The surface this antibody Fv covers on its target, a YodL-like protein from Bacillaceae, is mostly loop, with a helical patch and a little strand. It offers aromatic rings to pack against, along with polar side chains and exposed backbone for hydrogen bonding.

Target sequence: MPLLEKIIRPKLLRSTYDVTIFQTPNYGEEKGYEKVYRISVEANNHEEALYQTFRTFNVPDLVPKDYQGRYIATRDIVFIDEGRRGHFYYRLQSNGWKRVNRIVIH

Starting design: VH: QVQLVQSGAEVKKPGASVKVSCKAFGYTITNHLIHWVRQAPGQGLEWVGWISPKSGSTNYAQKFQGRVTMTRDTSISTAYMELSRLRSDDTAVYYCARLNNKKLNLDIWGQGTMVTVSS VL: DIQMTQSPSSVSASVGDRVTIACRASESIFVALNWYQQRPGKAPQLLIYAAAYLQSGVPSRFSGSGSGTDFTLTINSLQPEDFATYYCQQFLDDPLTFGGGTKLEIK

In silico complex, binder last:
């Protein structure tokens, strides 16, 4: 177990990320992505923000009641909006998240 | 009630083709992928592929690529799986199953279609 | 492709026993795991989804746990109707893959 997980995490090291989930209407489709949900995620970096997002939308008890999308699976895209600092699109693959261009959601 | 009803058992010779049907009742077929899964006698479950009844798009397991064709006729709420160039090791029960699009599980299964390939 | 490995391949147990079945993924699938029960001569039926959540109508003696690569199905107080084969299945990515199955035999 990583030693850091046994130590109390200071909340002052976290940022709030503006996260939007994109999904195709049916699993397995490669185009027709739609915005499904937008949420703020507290995390230390993009890797953690993506993990927390995946967990929130894959653990049934954590899924927001107004969520209309599917549990997050491969090909789904998470957008992290850092405003002037950048626009970051990540597609889930079996081995993790891969940064992709905005064009893939067309 | 939601159910999937499959066509009856088939006996085929090696080299022939078989086409199994899967008719949906109690829900709108275009809202869910249909997966096909087979089970040889005494063996485990083997994924064959899926079809989107909405778009007609398919994805096949590599083992079946070039021999399987999945189609649908949404006007009669029916999906089909055709397997060609049959061999004796294609003898199996073939199931269709509906994907729950939100929870990503196979929540409704057809009763199965036994396909026997013997010379 | 994500490979799913089940163990044991078969288990013999008595009514009332606690039985545990293991499933391992070749790479992390988080909680993207379903369990199916197949009684002899019948189609598989969904038992557990998202690693730990019971499908409607499934008795509370069934439970699932795990995340990442290692998952467990547990049956508390085994009943005669639990005689069946159990399959895990990942839903994270195509191709969908099943474990090899665990046949539960009642002693």
């Amino acid at each position: 177990m990583p030693l850091l997980e046994k130590i109390i995490r200071p909340k002052l090291l976290r940022s709030t990320y503006d996260v939007t989930i994109f999904q195709t209407p049916n699993y397995g489709e490669e185009k027709g992505y739609e915005k499904v949900y937008r949420i703020s995620v507290e995390a230390n970096n993009h890797e953690e923000a993506l993990y927390q997002t995946f967990r929130t939308f894959n653990v049934p008890d954590l899924v927001p009641k107004d969520y209309q999308g599917r549990y997050i699976a491969t090909r789904d895209i998470v957008f992290i909006d850092e405003g002037r600092r950048g626009h970051f699109y990540y597609r889930l693959q079996s081995n993790g998240w891969k940064r992709v261009n905005r064009i893939v959601i067309h | 009630q939601v159910q999937l009803v499959q066509s009856g058992a088939e006996v085929k010779k090696p080299g022939a083709s078989v086409k199994v049907s899967c008719k949906a009742f109690g829900y709108t077929i275009t809202n869910h992928l249909i997966h096909w899964v087979r089970q040889a006698p005494g063996q485990g479950l083997e994924w064959v592929g899926w079809i989107s009844p909405k778009s007609g798009s398919t994805n096949y397991a590599q083992k079946f690529q070039g021999r399987v064709t999945m189609t649908r006729d949404t006007s009669i709420s029916t999906a089909y799986m055709e397997l060609s160039r049959l061999r004796s090791d294609d003898t199996a029960v073939y199931y269709c199953a509906r994907l729950n699009n939100k929870k990503l599980n196979l929540d409704i299964w057809g009763q199965g279609t036994m396909v026997t390939v013997s010379s | 492709d994500i490979q799913m490995t089940q163990s044991p391949s078969s288990v013999s147990a008595s009514v009332g026993d606690r039985v545990t079945i293991a499933c391992r993924a070749s790479e992390s699938i988080f909680v993207a795991l379903n369990w199916y029960q197949q009684r002899p001569g019948k189609a598989p039926q969904l038992l557990i989804y998202a690693a730990a959540y019971l499908q409607s109508g499934v008795p509370s003696r069934f439970s699932g746990s795990g995340s990442g690569t290692d998952f467990t199905l547990t049956i508390n107080s085994l009943q005669p109707e639990d005689f069946a084969t159990y399959y895990c299945q990942q839903f994270l990515d195509d191709p969908l893959t099943f474990g090899g199955g665990t046949k539960l035999e009642i002693k």

Every structure and binding outcome here comes from computation, and none from experiment. Residues are numbered sequentially along each chain, not by an antibody scheme. Binder residues are marked heavy or light, and all others belong to the target. Each candidate is built on and compared with the template, the best design so far.

In the starting design, the heavy chain meets the loop from Asn26 to Gly28, and its CDR-H3 runs alongside Arg70 and Tyr71. The light chain covers the helical residues Tyr51, Phe54, Asn58, Pro60 and Asp61, and its CDR-L3 reaches Thr74 and Ser94.

Q: What happens with light Tyr53Phe in CDR-L2 and light Leu92Tyr in CDR-L3?

A: Predicted binding is greatly reduced. In the template, light Tyr53 lies against Pro60 and Asp61 and hydrogen bonds to the latter, while light Leu92 touches Phe54 and bonds to Thr74 through its backbone. Phenylalanine lacks the hydroxyl for the Asp61 bond, and tyrosine may be too bulky beside Phe54. The candidate has no reliable pose, however, and neither change can be singled out.

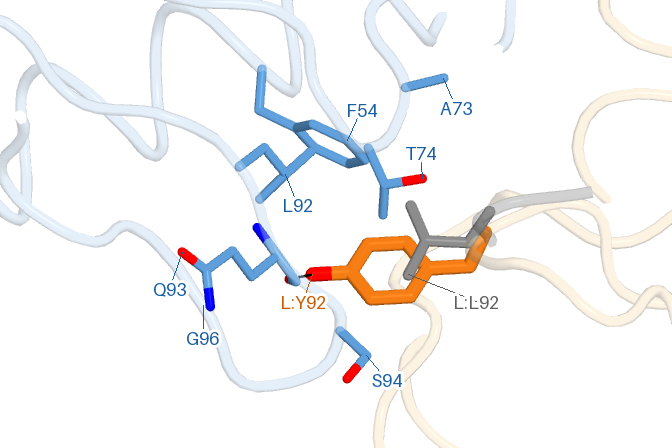
Light Leu92Tyr is shown near target Phe54, Thr74 and Ser94, with the old side chain gray, the new one orange and target residues blue. Throughout, dashed lines are the polar contacts of just the one model drawn; only those that persist from model to model count as bonds in the text.

Q: How does heavy Leu104Trp, in CDR-H3, fare?

A: It is predicted to be severely damaging. The leucine sits among Tyr27, Arg70 and Tyr71, bridging two target loops. The tryptophan cannot be placed with confidence, but its large, rigid ring system plausibly exceeds the space between them.

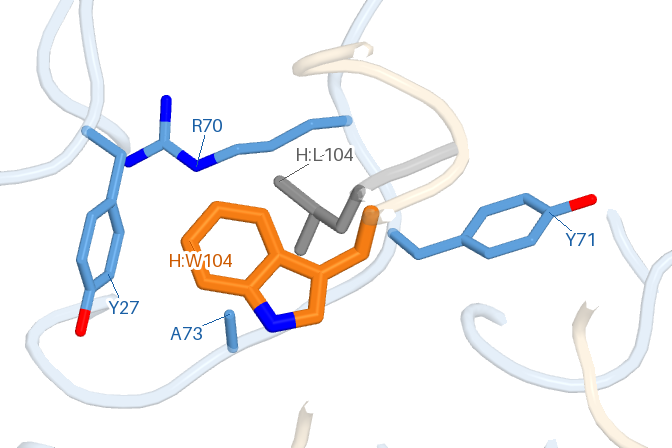
Heavy Leu104Trp is shown with target Tyr27, Arg70, Tyr71 and Ala73.

Q: What about heavy Asn101Val, in the same loop?

A: Predicted binding is sharply reduced. The asparagine hydrogen bonds to Asn26, which a valine side chain cannot do. Valine also branches close to the backbone and might alter the loop's shape. Without a dependable pose, both explanations remain inferences.

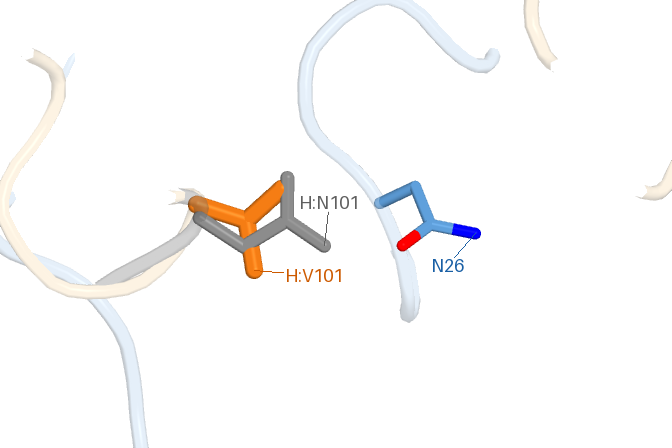
Heavy Asn101Val is laid onto the earlier design's pose beside target Asn26.

Q: What follows from pairing heavy Asn31Ser in CDR-H1 with light Asp93Leu in CDR-L3?

A: The pair is predicted to be damaging. Heavy Asn31 only grazes Asn26, whereas light Asp93 hydrogen bonds to Thr74 and rests against both Thr74 and Ser94. Losing that polar contact is a plausible cause, though the changes come together and the new arrangement is uncertain.

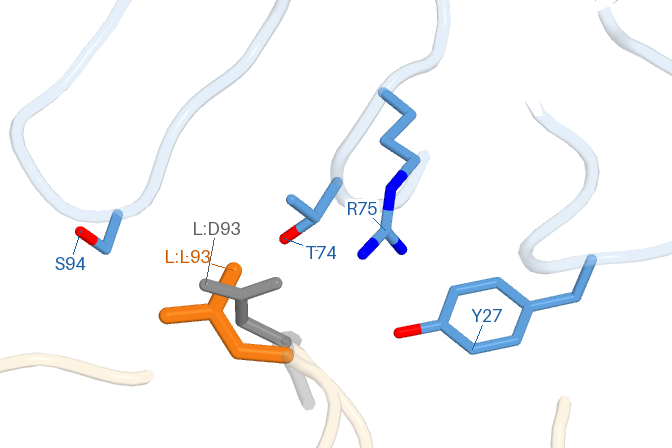
Light Asp93Leu is shown with target Tyr27, Thr74, Arg75 and Ser94.

Q: How does heavy Leu33Phe, in CDR-H1, compare with the template?

A: Predicted binding is reduced. The leucine packs against Tyr27. A phenylalanine could in principle stack with that ring, but no trustworthy pose emerges, so the smaller aliphatic side chain may simply fit better.

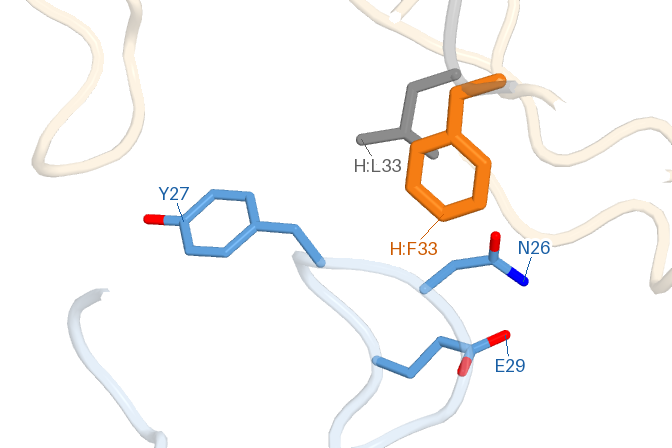
Heavy Leu33Phe is shown beside target Asn26, Tyr27 and Glu29.

Q: And light Phe91Leu, in CDR-L3?

A: This change is predicted to be damaging. The phenylalanine makes only glancing contact with Ala73, and the leucine's placement is unresolved, so direct contacts do not explain the result. The ring may help support the surrounding binder loops.

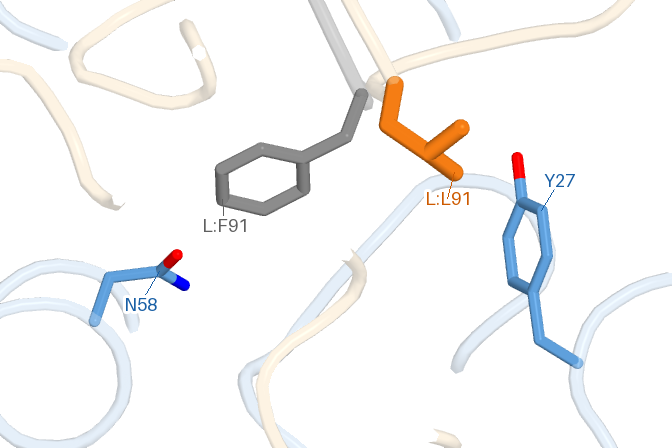
Light Phe91Leu is shown with target Tyr27 and Asn58.

Q: What does light Leu92Met do?

A: It is predicted to be tolerated, with no clear gain, so the template keeps leucine. The packing against Phe54 and the backbone bonds to Thr74 give way to faint contacts with both, while heavy Asn101 gains a hydrogen bond to the backbone of Pro25. These shifts may offset one another, with flexible, nonpolar methionine serving as a passable stand-in.

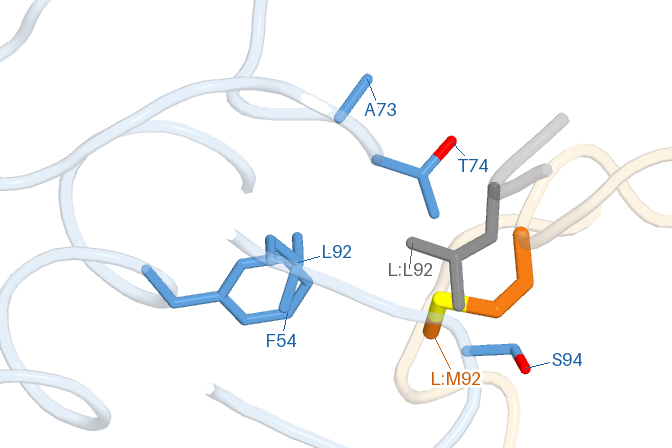
Light Leu92Met is shown near target Phe54, Ala73, Thr74 and Ser94.

Q: What is the effect of heavy Lys103Pro, in CDR-H3?

A: Predicted binding is reduced. The lysine lies against Tyr71, and its neighbour, heavy Lys102, pairs backbone to backbone with that same residue. Proline removes the long side chain and restricts the backbone, which could disturb both contacts, although there is no firm pose to confirm this.

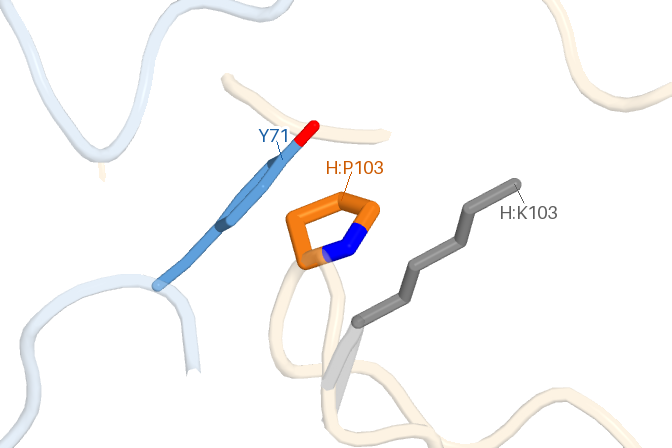
Heavy Lys103Pro is shown beside target Tyr71.

Q: What happens when heavy Ser57Asn in CDR-H2 joins light Ala32Ser in CDR-L1?

A: Predicted binding is greatly improved, and both changes enter the template. Neither old residue has a consistent target contact. Now heavy Asn57 brushes Glu29, and light Ser32 lightly meets Phe54 and Asn58.

More happens elsewhere. Light Glu27 gains a hydrogen bond to Ser94, and light Phe91 packs against Tyr71 and bonds through its backbone to Tyr27. Heavy Asn101 loses its bond to Asn26, which therefore seems dispensable in this setting. The two small polar residues may let the whole interface settle differently, but their shares cannot be separated.

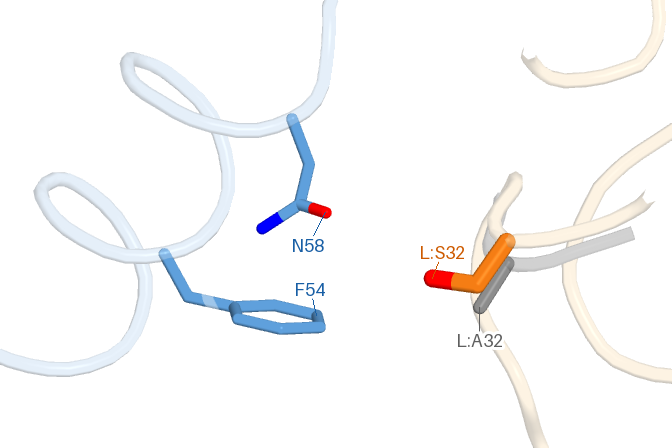
Light Ala32Ser is shown with target Phe54 and Asn58.

Q: On this template, how does light Phe30Leu in CDR-L1 fare?

A: It is predicted to be strongly damaging. The phenylalanine spreads across Phe54, Arg55, Asn58 and Val59, while leucine reaches only Phe54. The newly gained contacts of light Glu27 and light Phe91 also disappear, suggesting that the broad ring helps seat the light chain in a way that hydrophobicity alone does not.

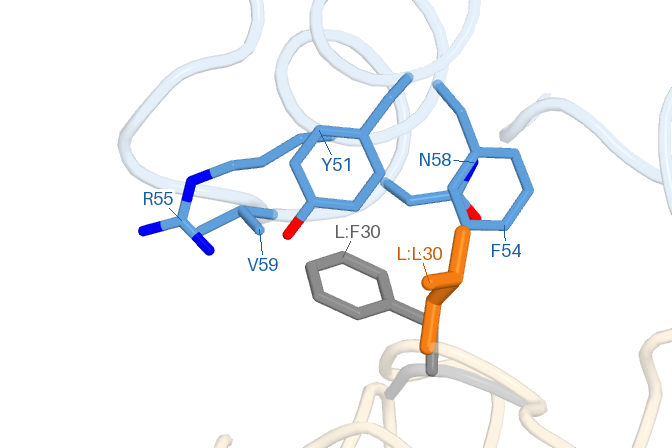
Light Phe30Leu is shown against target Tyr51, Phe54, Arg55, Asn58 and Val59.

Q: What about heavy Asn101His together with light Phe30Val?

A: Predicted binding is greatly reduced. Heavy Asn101 only skims Asn26 and Arg70, and the histidine forms a hydrogen bond to the Pro25 backbone. Valine, however, keeps only Phe54 from the phenylalanine's contacts. Light Phe91 gains packing against Tyr27, but heavy Leu33, Leu99 and Lys102 lose theirs with Asn26, Tyr27 and Gln68, respectively. Poorer coverage of the helical patch fits the leucine result, though the histidine may contribute.

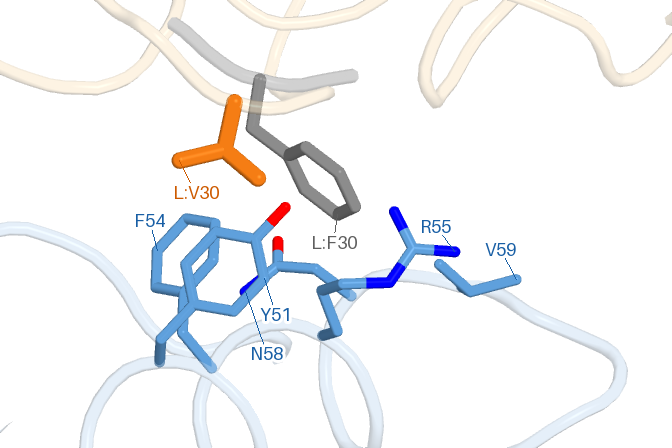
Light Phe30Val is shown against target Tyr51, Phe54, Arg55, Asn58 and Val59.

Q: How do light Ser28Leu in CDR-L1 and light Asp93Met act together?

A: They are predicted to be very damaging. Light Ser28 has a marginal contact with Ser94 that leucine does not maintain. Methionine still lies against Thr74 and Ser94 but lacks the aspartate's hydrogen bond. Also lost are the bond from light Glu27 to Ser94 and the packing of light Phe30 with Asn58 and heavy Lys102 with Gln68. This hydroxyl-bearing edge seems to prefer polar partners, although neither change is tested alone.

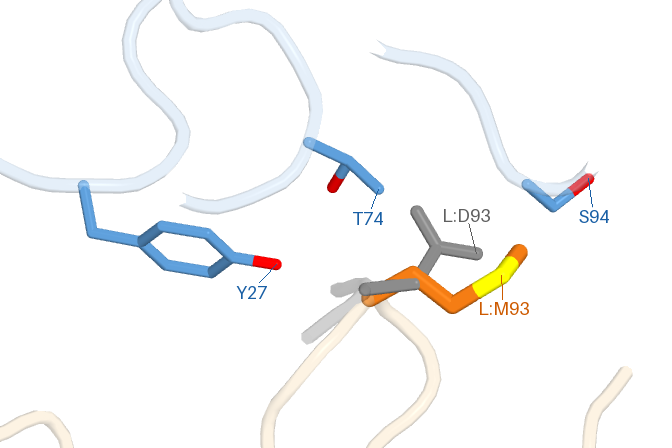
Light Asp93Met is shown with target Tyr27, Thr74 and Ser94.

Q: What does light Phe91Tyr do?

A: It is predicted to be advantageous and is carried forward. Tyrosine keeps the same backbone bond to Tyr27 and the same packing against Tyr71, so the contacts do not reveal what its hydroxyl adds. Taken with the leucine candidate on the earlier template, the result suggests that an aromatic ring suits this position.

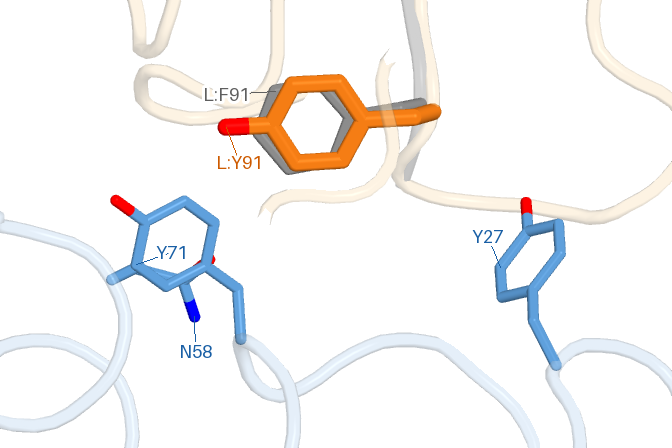
Light Phe91Tyr is shown among target Tyr27, Asn58 and Tyr71.

Q: What is the effect of light Asp94Leu, in CDR-L3?

A: Predicted binding is improved, and this candidate becomes the template. The aspartate touches Tyr27 and Gly28 and makes a backbone hydrogen bond to Tyr27, whereas leucine simply packs against Tyr27. Meanwhile heavy Trp50 leaves Gly28 to lie against Asn26 and Tyr27 and bond to the Tyr27 backbone. Heavy Leu33 loses its Tyr27 packing, and heavy Ser52 its bond to Asn26. A nonpolar neighbour probably suits the Tyr27 ring better than a carboxylate, which is costly to remove from water.

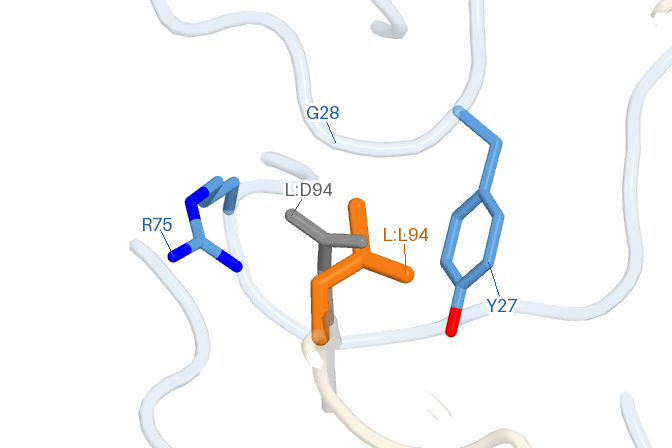
Light Asp94Leu is shown with target Tyr27, Gly28 and Arg75.

Q: What follows from heavy Trp50Met in CDR-H2 with heavy Leu104Asp?

A: The combination is predicted to be severely damaging. The tryptophan covers Asn26, Tyr27 and Glu29 and bonds to the Tyr27 backbone, while methionine merely grazes Tyr27 and Gly28. Aspartate retains the leucine's contact with Tyr71 but not with Tyr27.

The backbone bonds from heavy Lys102 to Tyr71 and light Tyr91 to Tyr27 vanish, as does the packing of light Leu92 against Thr74. New hydrogen bonds, from heavy Ser52 to Asn26, light Ser32 to Asn58 and the light Leu92 backbone to Tyr27, do not make up the difference. Both changes strip packing from Tyr27, a likely shared cause.

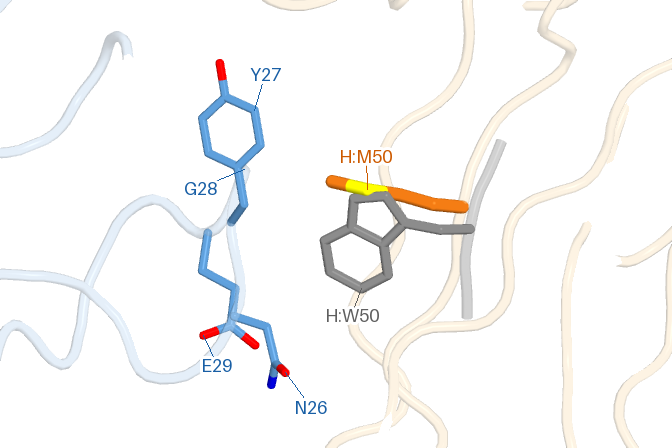
Heavy Trp50Met is shown beside target Asn26, Tyr27, Gly28 and Glu29.

Q: How does heavy Ser55Asp in CDR-H2 fare alongside light Phe30Gln?

A: Predicted binding is essentially unchanged, and the template stays. Where serine scarcely reaches Asn26, aspartate hydrogen bonds to it, though near the like charge of Glu29. Glutamine keeps only the Phe54 contact. Elsewhere, heavy His35 gains packing with Tyr27, light Tyr49 with Pro60, and heavy Ser52 bonds to Asn26. These gains may balance the missing ring, or glutamine may suit this partly polar patch better than leucine and valine do.

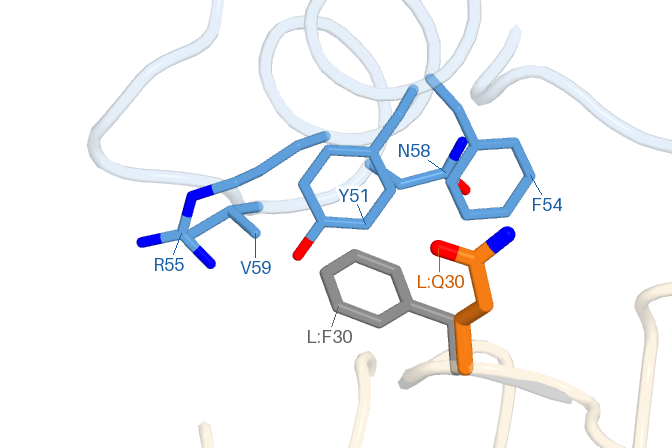
Light Phe30Gln is shown against target Tyr51, Phe54, Arg55, Asn58 and Val59.

The best design overall carries heavy Ser57Asn with light Ala32Ser, Phe91Tyr and Asp94Leu. Its predicted binding is greatly improved over the start, and its interface is modelled with confidence.

Final design: VH: QVQLVQSGAEVKKPGASVKVSCKAFGYTITNHLIHWVRQAPGQGLEWVGWISPKSGNTNYAQKFQGRVTMTRDTSISTAYMELSRLRSDDTAVYYCARLNNKKLNLDIWGQGTMVTVSS VL: DIQMTQSPSSVSASVGDRVTIACRASESIFVSLNWYQQRPGKAPQLLIYAAAYLQSGVPSRFSGSGSGTDFTLTINSLQPEDFATYYCQQYLDLPLTFGGGTKLEIK

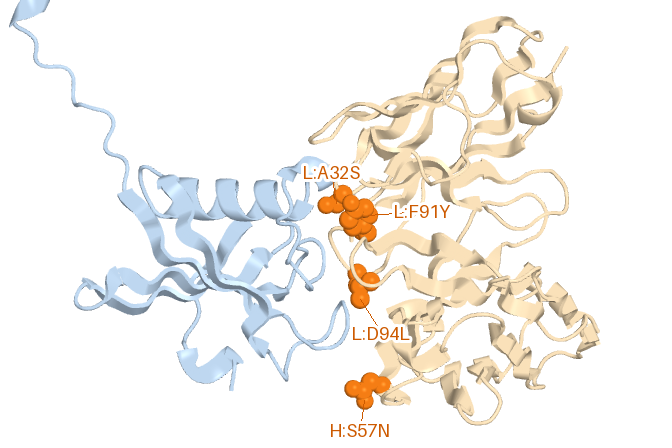
The whole final complex is shown with the target pale blue, the binder pale orange and the side chains that differ from the start as orange spheres.

The predictions favor a binder that surrounds Tyr27 with nonpolar side chains: heavy Trp50, Leu99 and Leu104, and light Leu94 and Leu96. At Tyr71, they favor an aromatic ring at light 91, preferably tyrosine, packing from heavy Lys103 and Leu104, and backbone pairing through heavy Lys102. On the helical patch, light Phe30 gives the broadest coverage, light Tyr53 meets Pro60 and Asp61, and light 92 accepts leucine or methionine. The rim takes polar partners, with heavy Asn57 bonding to Glu29, light Glu27 to Ser94, and light Asp93 to Thr74 while forming a salt bridge with Arg75. Light Ser32 is best kept together with heavy Asn57.

The predictions argue against larger rings at heavy 33 and 104, valine at heavy 101, proline at heavy 103, and leucine at light 30 or 91. Less certainly, because the evidence comes from paired changes, they also disfavor nonpolar replacements for light Asp93, a charge at heavy 104 and the loss of heavy Trp50.